# A charged and greasy patch on a YbgC/FadM-family thioesterase: side-chain replacements in a nanobody interface

The target is a YbgC/FadM-family acyl-CoA thioesterase from Pseudomonadota, a member of a family that cleaves the thioester bond of acyl-CoA molecules. The site considered here poses a mixed chemical problem. Lysines 56, 59, 83, 85, 114 and 117 give it a strong positive character, while Ile79, Ile81, Val84, Ile115 and Leu123 offer greasy surface between them. Asn80, Ser82, Asn120 and Ser127 add polar groups that need partners. A binder has to answer charge with charge and cover the hydrophobic side chains without stranding the polar ones.

The binder is a nanobody, and both chains are numbered sequentially from their first residue. Structures and binding effects alike are calculated here; nothing has been measured.

Target sequence: MNTEIKVYYEDTDASERVYYANYLKFLERGRTDYLYNLGFTHKNILAKYKFYFVVKNCKIDYIKPAYFEDTLKITTKIINISKVKILFHQQIKKKEELLVDSEILITPVFFNGKIAKIPNEMLEKFST

Starting nanobody sequence: QVQLVESGGGLVQAGGSLRLSCAASGFTSSDLEFHWYRQAPGKEREWVAAIWREDGSTHYADSVKGRFTISRDNAKNTVYLQMNSLKPEDTAVYYCNVLEIDDNKDYEYYWGQGTQVTVSA

The starting design is the first template. Each step is compared with the template of the moment, which changes only when a variant is predicted to be better.

## The first loop and the lysine edge

The first step is the replacement of aspartate 31 to histidine, in CDR1. It is expected to reduce affinity greatly, so the template stays. Asp31 forms salt bridges with the target's Lys83 and Lys117. The histidine variant has no reliably modelled placement, so its own contacts are unknown. A likely reason for the loss is that histidine brings no negative charge to two lysines.

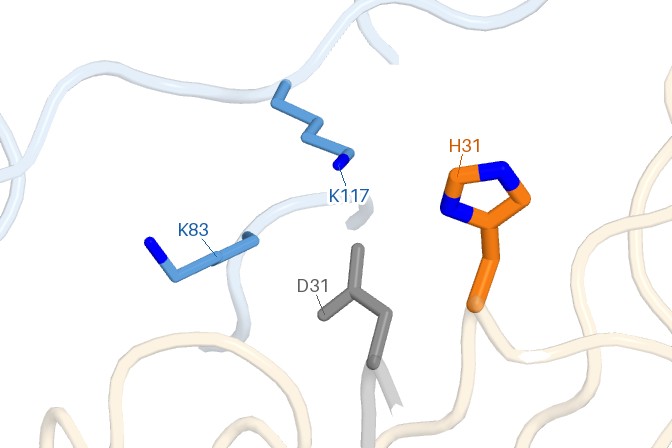
Close-up of aspartate 31 to histidine, with the old side chain in gray, the new one in orange and the target's Lys83 and Lys117 in blue. The close-ups each come from a single predicted structure, whose polar contacts are dashed; a bond that most other predictions lack is treated as absent in the text.

Next comes glutamate 33 to leucine, also in CDR1. This too is expected to reduce affinity by a large margin, and the template is kept. Glu33 hydrogen-bonds to the target's Ser82 and to the backbone of Lys83, and its side chain lies against both residues. Leucine is similar in size but cannot hydrogen-bond, which probably accounts for much of the loss, although the variant's pose is too uncertain to inspect.

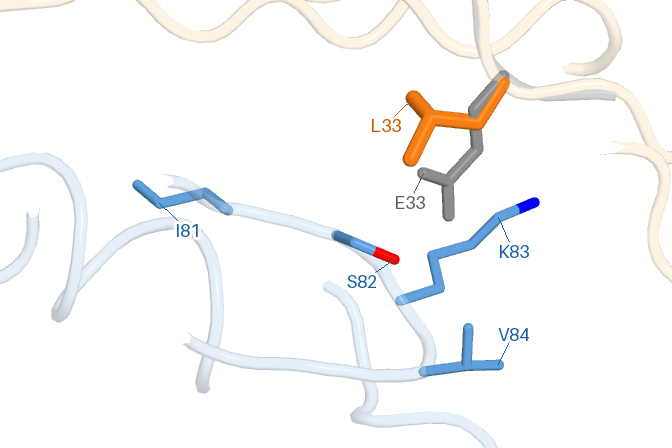
Close-up of glutamate 33 to leucine, with the target's Ile81, Ser82, Lys83 and Val84.

The third step pairs histidine 35 to tyrosine in CDR1 with isoleucine 101 to proline in CDR3. Together they are expected to reduce affinity sharply, and neither is carried forward. His35 only grazes the target's Asn80 and Ile81, whereas Ile101 rests against Lys83 and Val84. Proline's rigid ring may disturb the CDR3 loop, but the pair was modelled only as a pair and without a dependable pose, so the blame cannot be divided.

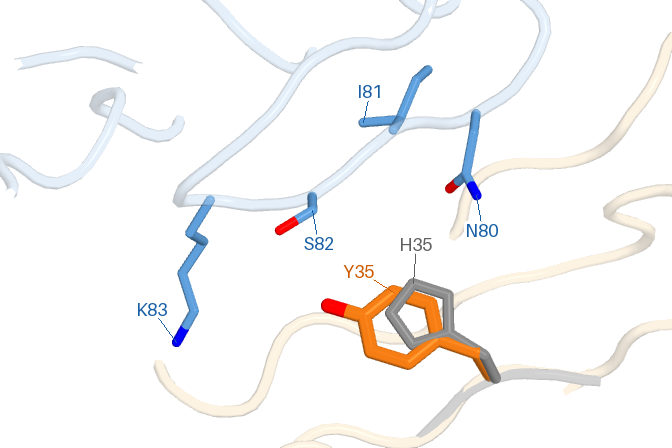
Close-up of histidine 35 to tyrosine, with the target's Asn80, Ile81, Ser82 and Lys83.

## The third loop over Val84 and Ile115

In the fourth step, tyrosine 107 to serine alters CDR3. The replacement is expected to reduce affinity strongly, leaving the template as it was. Tyr107 covers the target's Val84 and Ile115 with its aromatic ring. Serine is small and polar, so it presumably leaves these two hydrophobic side chains exposed; the model gives no trustworthy view of what replaces the contact.

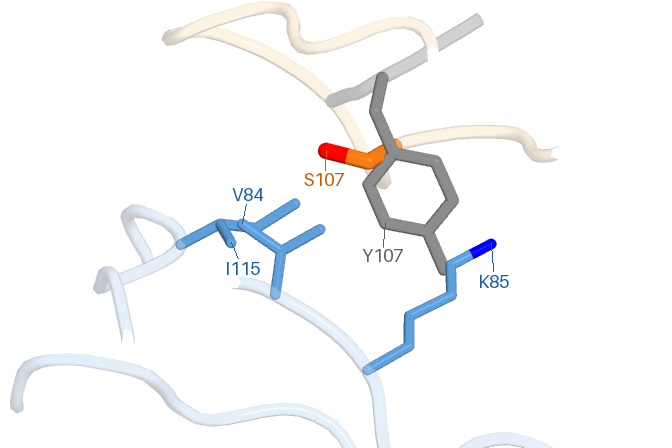
Close-up of tyrosine 107 to serine, with the target's Val84, Lys85 and Ile115.

The fifth step combines glutamate 33 to leucine with tryptophan 52 to aspartate, the latter in CDR2. The pair is expected to reduce affinity by a wide margin and is set aside. Trp52 lies across the target's Ser82, Lys83 and Leu123 and hydrogen-bonds to Asn120. Aspartate is far too small to span that surface. Yet the leucine replacement is already predicted to be very costly by itself, so the share due to position 52 remains open.

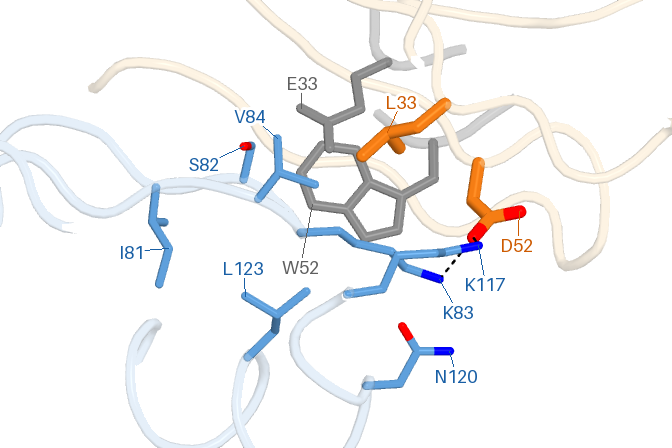
Close-up of glutamate 33 to leucine and tryptophan 52 to aspartate, with the target's Ile81, Ser82, Lys83, Val84, Lys117, Asn120 and Leu123.

Step six changes two neighbours in CDR3, lysine 105 to glutamate and aspartate 106 to leucine. Affinity is again expected to fall a long way, and the template does not move. In this template both residues make only marginal contact with the target's Ile115. Contacts that slight do not explain so large an effect, and no confident model of the variant is available to fill the gap.

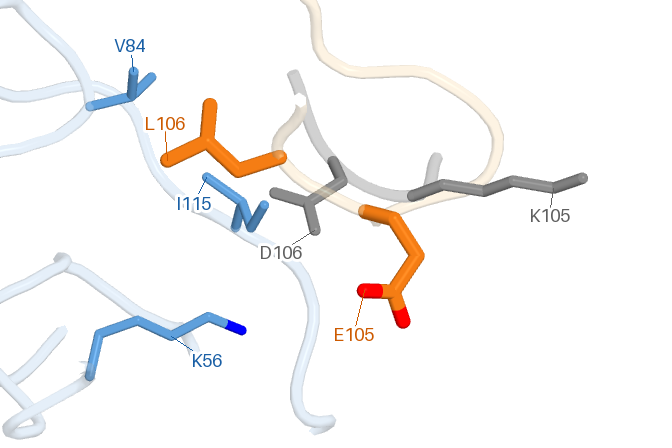
Close-up of lysine 105 to glutamate and aspartate 106 to leucine, with the target's Lys56, Val84 and Ile115.

Glutamate 33 to leucine returns in the seventh step, now beside tyrosine 109 to aspartate in CDR3. This combination is expected to reduce affinity greatly, and the template stands. Tyr109 hydrogen-bonds to the target's Lys85 and lies against it. An aspartate could in principle attract that lysine, but the known cost of leucine at position 33 hides whatever aspartate contributes.

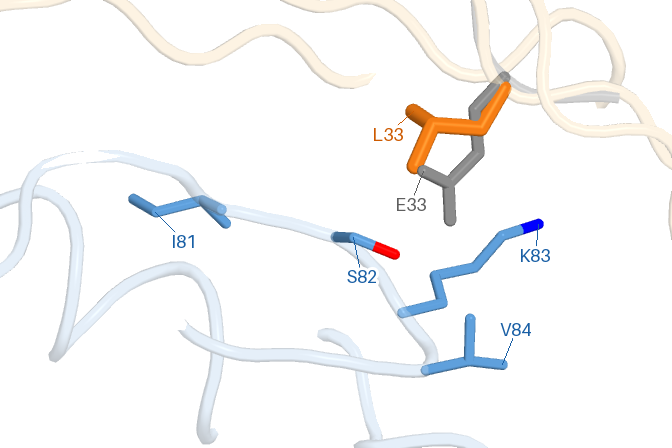
Close-up of glutamate 33 to leucine, with the target's Ile81, Ser82, Lys83 and Val84.

## The second loop over Ile81 and Leu123

The eighth step joins histidine 59 to phenylalanine in CDR2 with isoleucine 101 to threonine in CDR3. It is expected to enhance affinity, and the double variant becomes the template. His59 touches the target's Ile81 and Leu123 and hydrogen-bonds to Ser127. Phe59 gives up that hydrogen bond, keeps both hydrophobic neighbours and adds contact with Glu124. At position 101, threonine holds on to Val84 but loses the contact with Lys83. A more hydrophobic ring against Ile81 and Leu123 may help, though the two replacements are not separated.

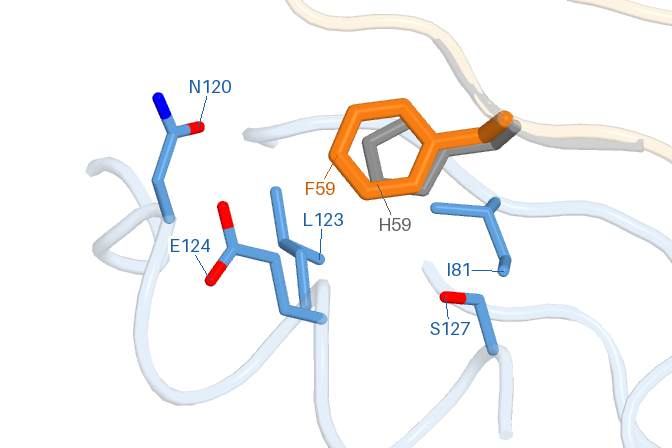
Close-up of histidine 59 to phenylalanine, with the target's Ile81, Asn120, Leu123, Glu124 and Ser127.

On this new template, step nine tries aspartate 31 to tryptophan with tyrosine 107 to aspartate. The pair is expected to reduce affinity severely and is not kept. Trp31 merely brushes the target's Lys83 in place of the salt bridges to Lys83 and Lys117. Asp107 still reaches Val84 but no longer Ile115, and the binder's Leu99 loses its own contact with Val84. The likely theme is charge removed where the lysines want it and placed where the surface is greasy, with the two effects unresolved.

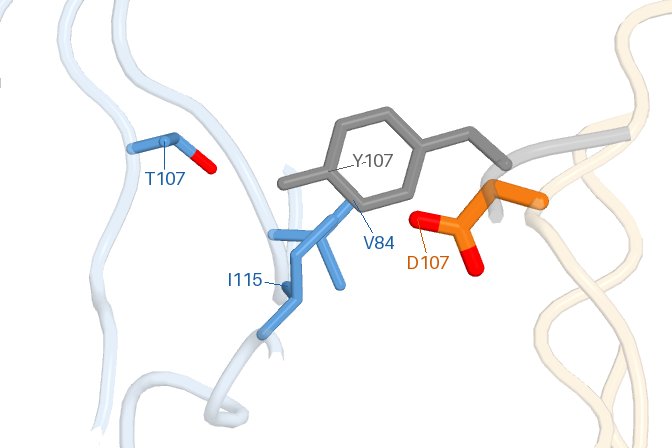
Close-up of tyrosine 107 to aspartate, with the target's Val84, Thr107 and Ile115.

Tryptophan 52 to glutamine and phenylalanine 59 to leucine form the tenth step. Affinity is expected to drop heavily, so the template is retained. It has Trp52 on Ser82, Lys83 and Leu123 of the target, and Phe59 on Ile81, Leu123 and Glu124. Both replacements remove an aromatic ring, which plausibly thins the cover over this surface. Which loss matters more cannot be told, and the variant's placement is unclear.

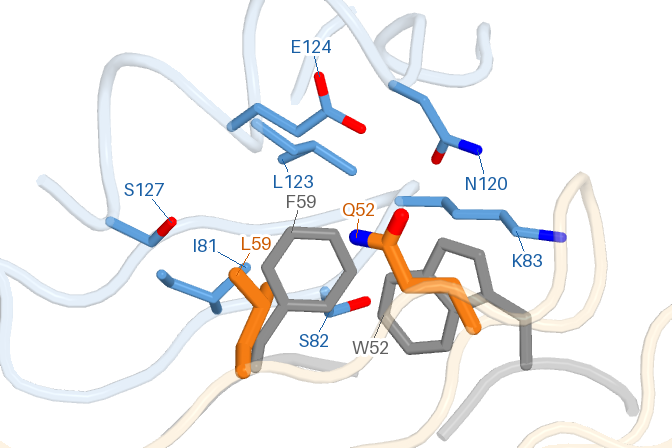
Close-up of tryptophan 52 to glutamine and phenylalanine 59 to leucine, with the target's Ile81, Ser82, Lys83, Asn120, Leu123, Glu124 and Ser127.

Step eleven revisits CDR1 with aspartate 31 to tyrosine alone. It is expected to reduce affinity greatly, and aspartate remains in the template. Tyr31 rests on the target's Lys117, but both salt bridges are gone, and Phe59 loses its contact with Ile81. Contact with a lysine is apparently no substitute for an opposite charge here.

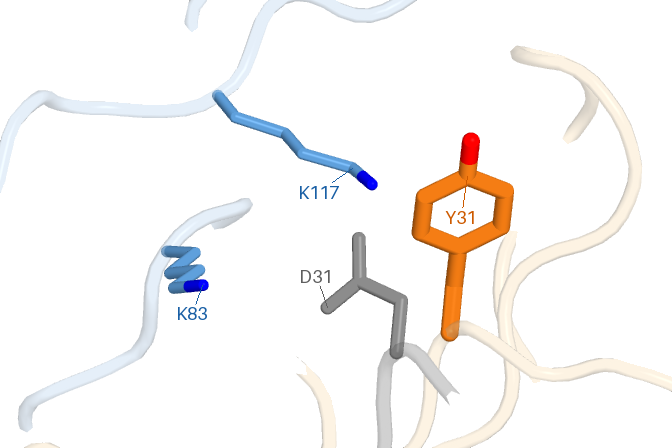
Close-up of aspartate 31 to tyrosine, with the target's Lys83 and Lys117.

## The rim of the third loop and its neighbours

For the twelfth step, asparagine 104 to valine is made in CDR3. Affinity is expected to stay about the same, and the template is left unchanged. Asn104 has only a glancing contact with the target's Lys114, and Val104 has no steady contact at all. With so little at stake, a near-neutral result is unsurprising.

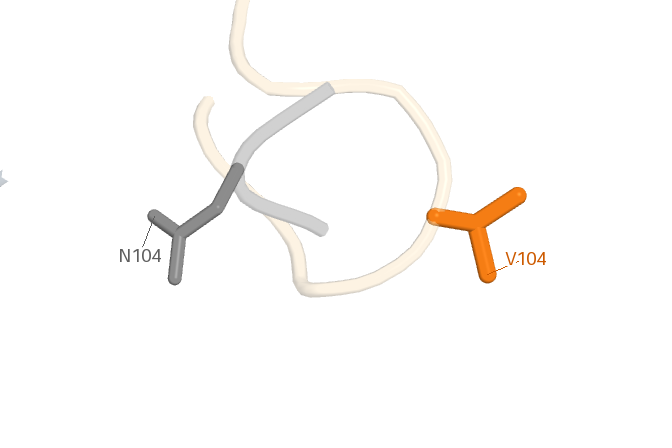
Close-up of asparagine 104 to valine, where no target residue lies close enough to be drawn.

The thirteenth step is phenylalanine 59 to serine, made alone. It is expected to reduce affinity by a large amount, and phenylalanine stays. Serine is too small and polar to replace the ring's contacts with the target's Ile81, Leu123 and Glu124, which is the probable cause. No firm pose shows how the variant might otherwise sit.

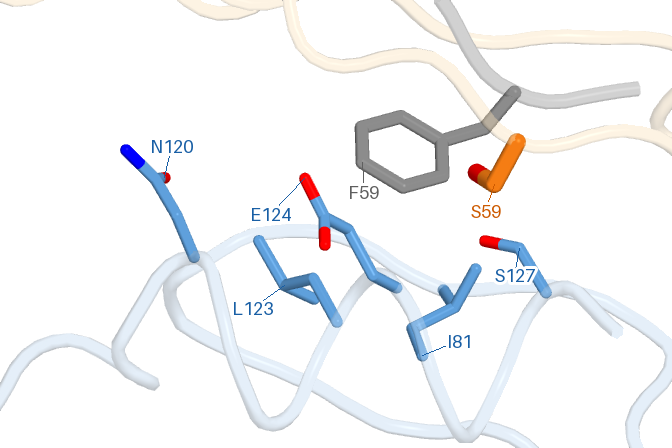
Close-up of phenylalanine 59 to serine, with the target's Ile81, Asn120, Leu123, Glu124 and Ser127.

In step fourteen, tyrosine 109 to glutamine is a single replacement in CDR3. It is expected to enhance affinity and is carried into the template. Gln109 keeps the hydrogen bond to the target's Lys85 while giving up the tyrosine's broader contact with it. Elsewhere, the binder's His35 now rests against Ser82. The retained hydrogen bond shows why the change may be tolerated, but the contacts do not fully explain a gain.

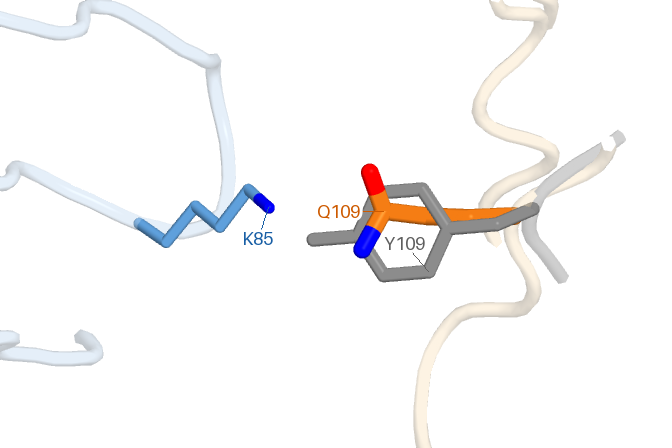
Close-up of tyrosine 109 to glutamine, with the target's Lys85.

Against the updated template, step fifteen sets glutamate 33 to arginine and tyrosine 107 to valine. The two are expected to reduce affinity drastically, and the template holds. Glu33 still bonds to Ser82 and the backbone of Lys83, and Tyr107 now covers Val84 and Lys85 of the target. Arginine would put a positive charge beside Lys83, a probable source of repulsion. Valine is hydrophobic but smaller than tyrosine, and its separate effect is unknown.

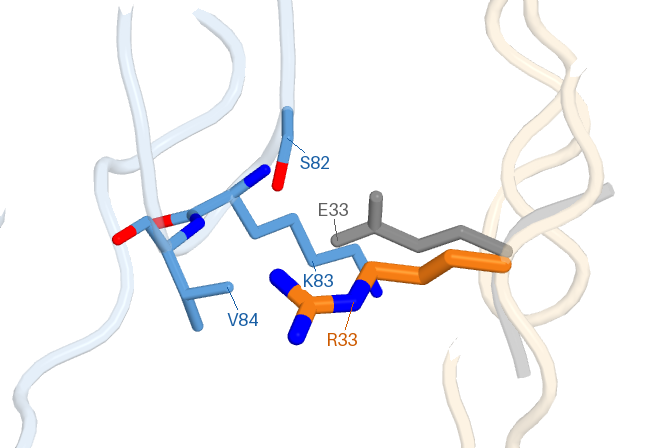
Close-up of glutamate 33 to arginine, with the target's Ser82, Lys83 and Val84.

Step sixteen brings together alanine 50 to isoleucine in CDR2 and aspartate 106 to alanine in CDR3. Their joint effect is expected to reduce affinity substantially, and both are dropped. Ala50 barely meets the target's Ile81, while Asp106 in this template forms a salt bridge with Lys56. Alanine cannot make that bridge, which may contribute; the bulkier isoleucine could also matter.

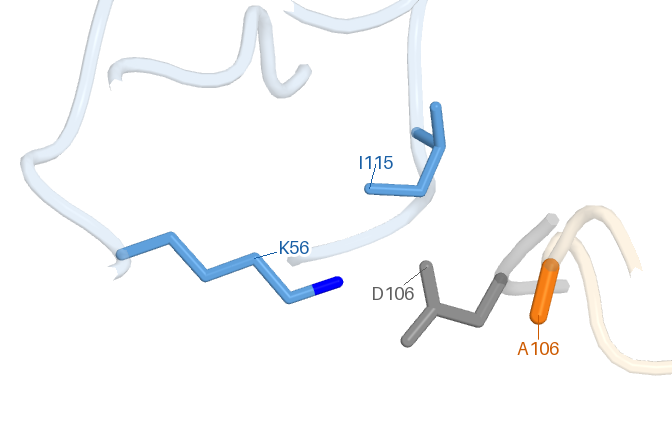
Close-up of aspartate 106 to alanine, with the target's Lys56 and Ile115.

The seventeenth step couples tryptophan 52 to asparagine with asparagine 104 to aspartate. A large reduction in affinity is expected, and the template is unaltered. Trp52 keeps its contacts with Ser82, Lys83 and Leu123 and its hydrogen bond to Asn120, whereas Asn104 touches Lys114 only lightly. Losing the large aromatic surface is the likelier cause, but the pairing leaves this unproven.

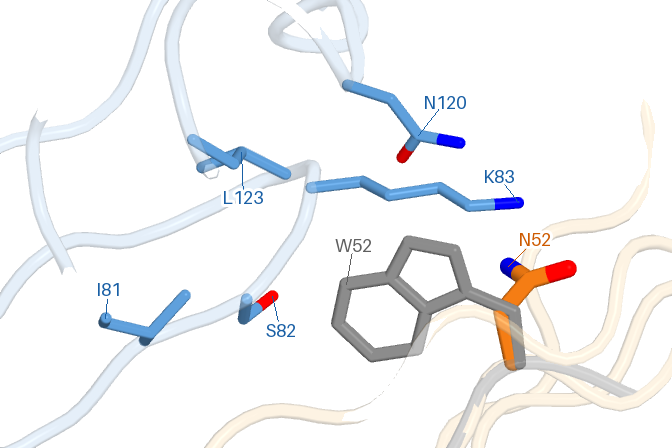
Close-up of tryptophan 52 to asparagine, with the target's Ile81, Ser82, Lys83, Asn120 and Leu123.

Leucine 99 to arginine, in CDR3, is the eighteenth step. It is expected to reduce affinity markedly, by a large margin, and leucine is retained. Leu99 lies against the target's Val84. Arginine places a positive charge at this hydrophobic contact, in a region already rich in lysine, which probably makes it a poor fit.

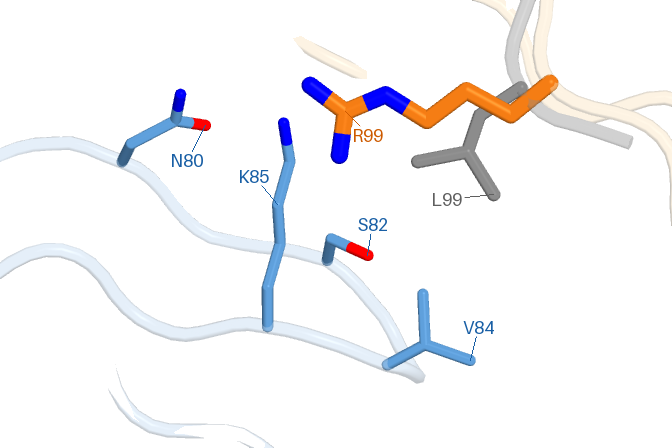
Close-up of leucine 99 to arginine, with the target's Asn80, Ser82, Val84 and Lys85.

## The final interface

The best design overall is the template from step fourteen, which carries phenylalanine 59, threonine 101 and glutamine 109. It is predicted to bind better than the starting design, through a confidently modelled interface. Thr101 touches Val84 and hydrogen-bonds to Lys117, and Asp103 and Asp106 form salt bridges with Lys117 and Lys56.

Final nanobody sequence: QVQLVESGGGLVQAGGSLRLSCAASGFTSSDLEFHWYRQAPGKEREWVAAIWREDGSTFYADSVKGRFTISRDNAKNTVYLQMNSLKPEDTAVYYCNVLETDDNKDYEQYWGQGTQVTVSA

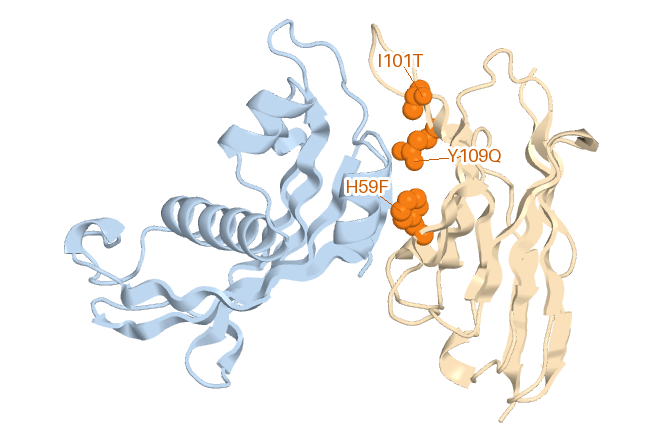
The whole final complex, with the target in pale blue, the binder in pale orange and the side chains that differ from the start as orange spheres.

## What this target wants from a binder

The predictions favor negative charge facing the lysines. Position 31 is the clearest case: aspartate bridges Lys83 and Lys117, and neither histidine nor tyrosine replaces it. Position 33 favors glutamate, which bonds to Ser82 and the backbone of Lys83; leucine alone is costly, and arginine fares badly in a pair. Aspartate 106 may matter for Lys56, but it was only ever changed alongside another residue.

Over the greasy surface, the predictions favor large or hydrophobic side chains. Phenylalanine 59 suits Ile81 and Leu123 and should not become serine. Tyrosine 107 serves Val84 better than serine does, and leucine 99 should not give way to arginine. Tryptophan 52 looks important too, though every test of it came with a second replacement.

Position 109 favors glutamine over tyrosine, with the hydrogen bond to Lys85 preserved. Position 104 tolerates valine and seems to carry little of the interface. Threonine 101 belongs to a favorable pair, so its own worth is uncertain. What to avoid, on these predictions, is losing negative charge near Lys83 and Lys117, adding positive charge among the lysines, or putting small polar side chains over Ile81, Leu123 and Val84.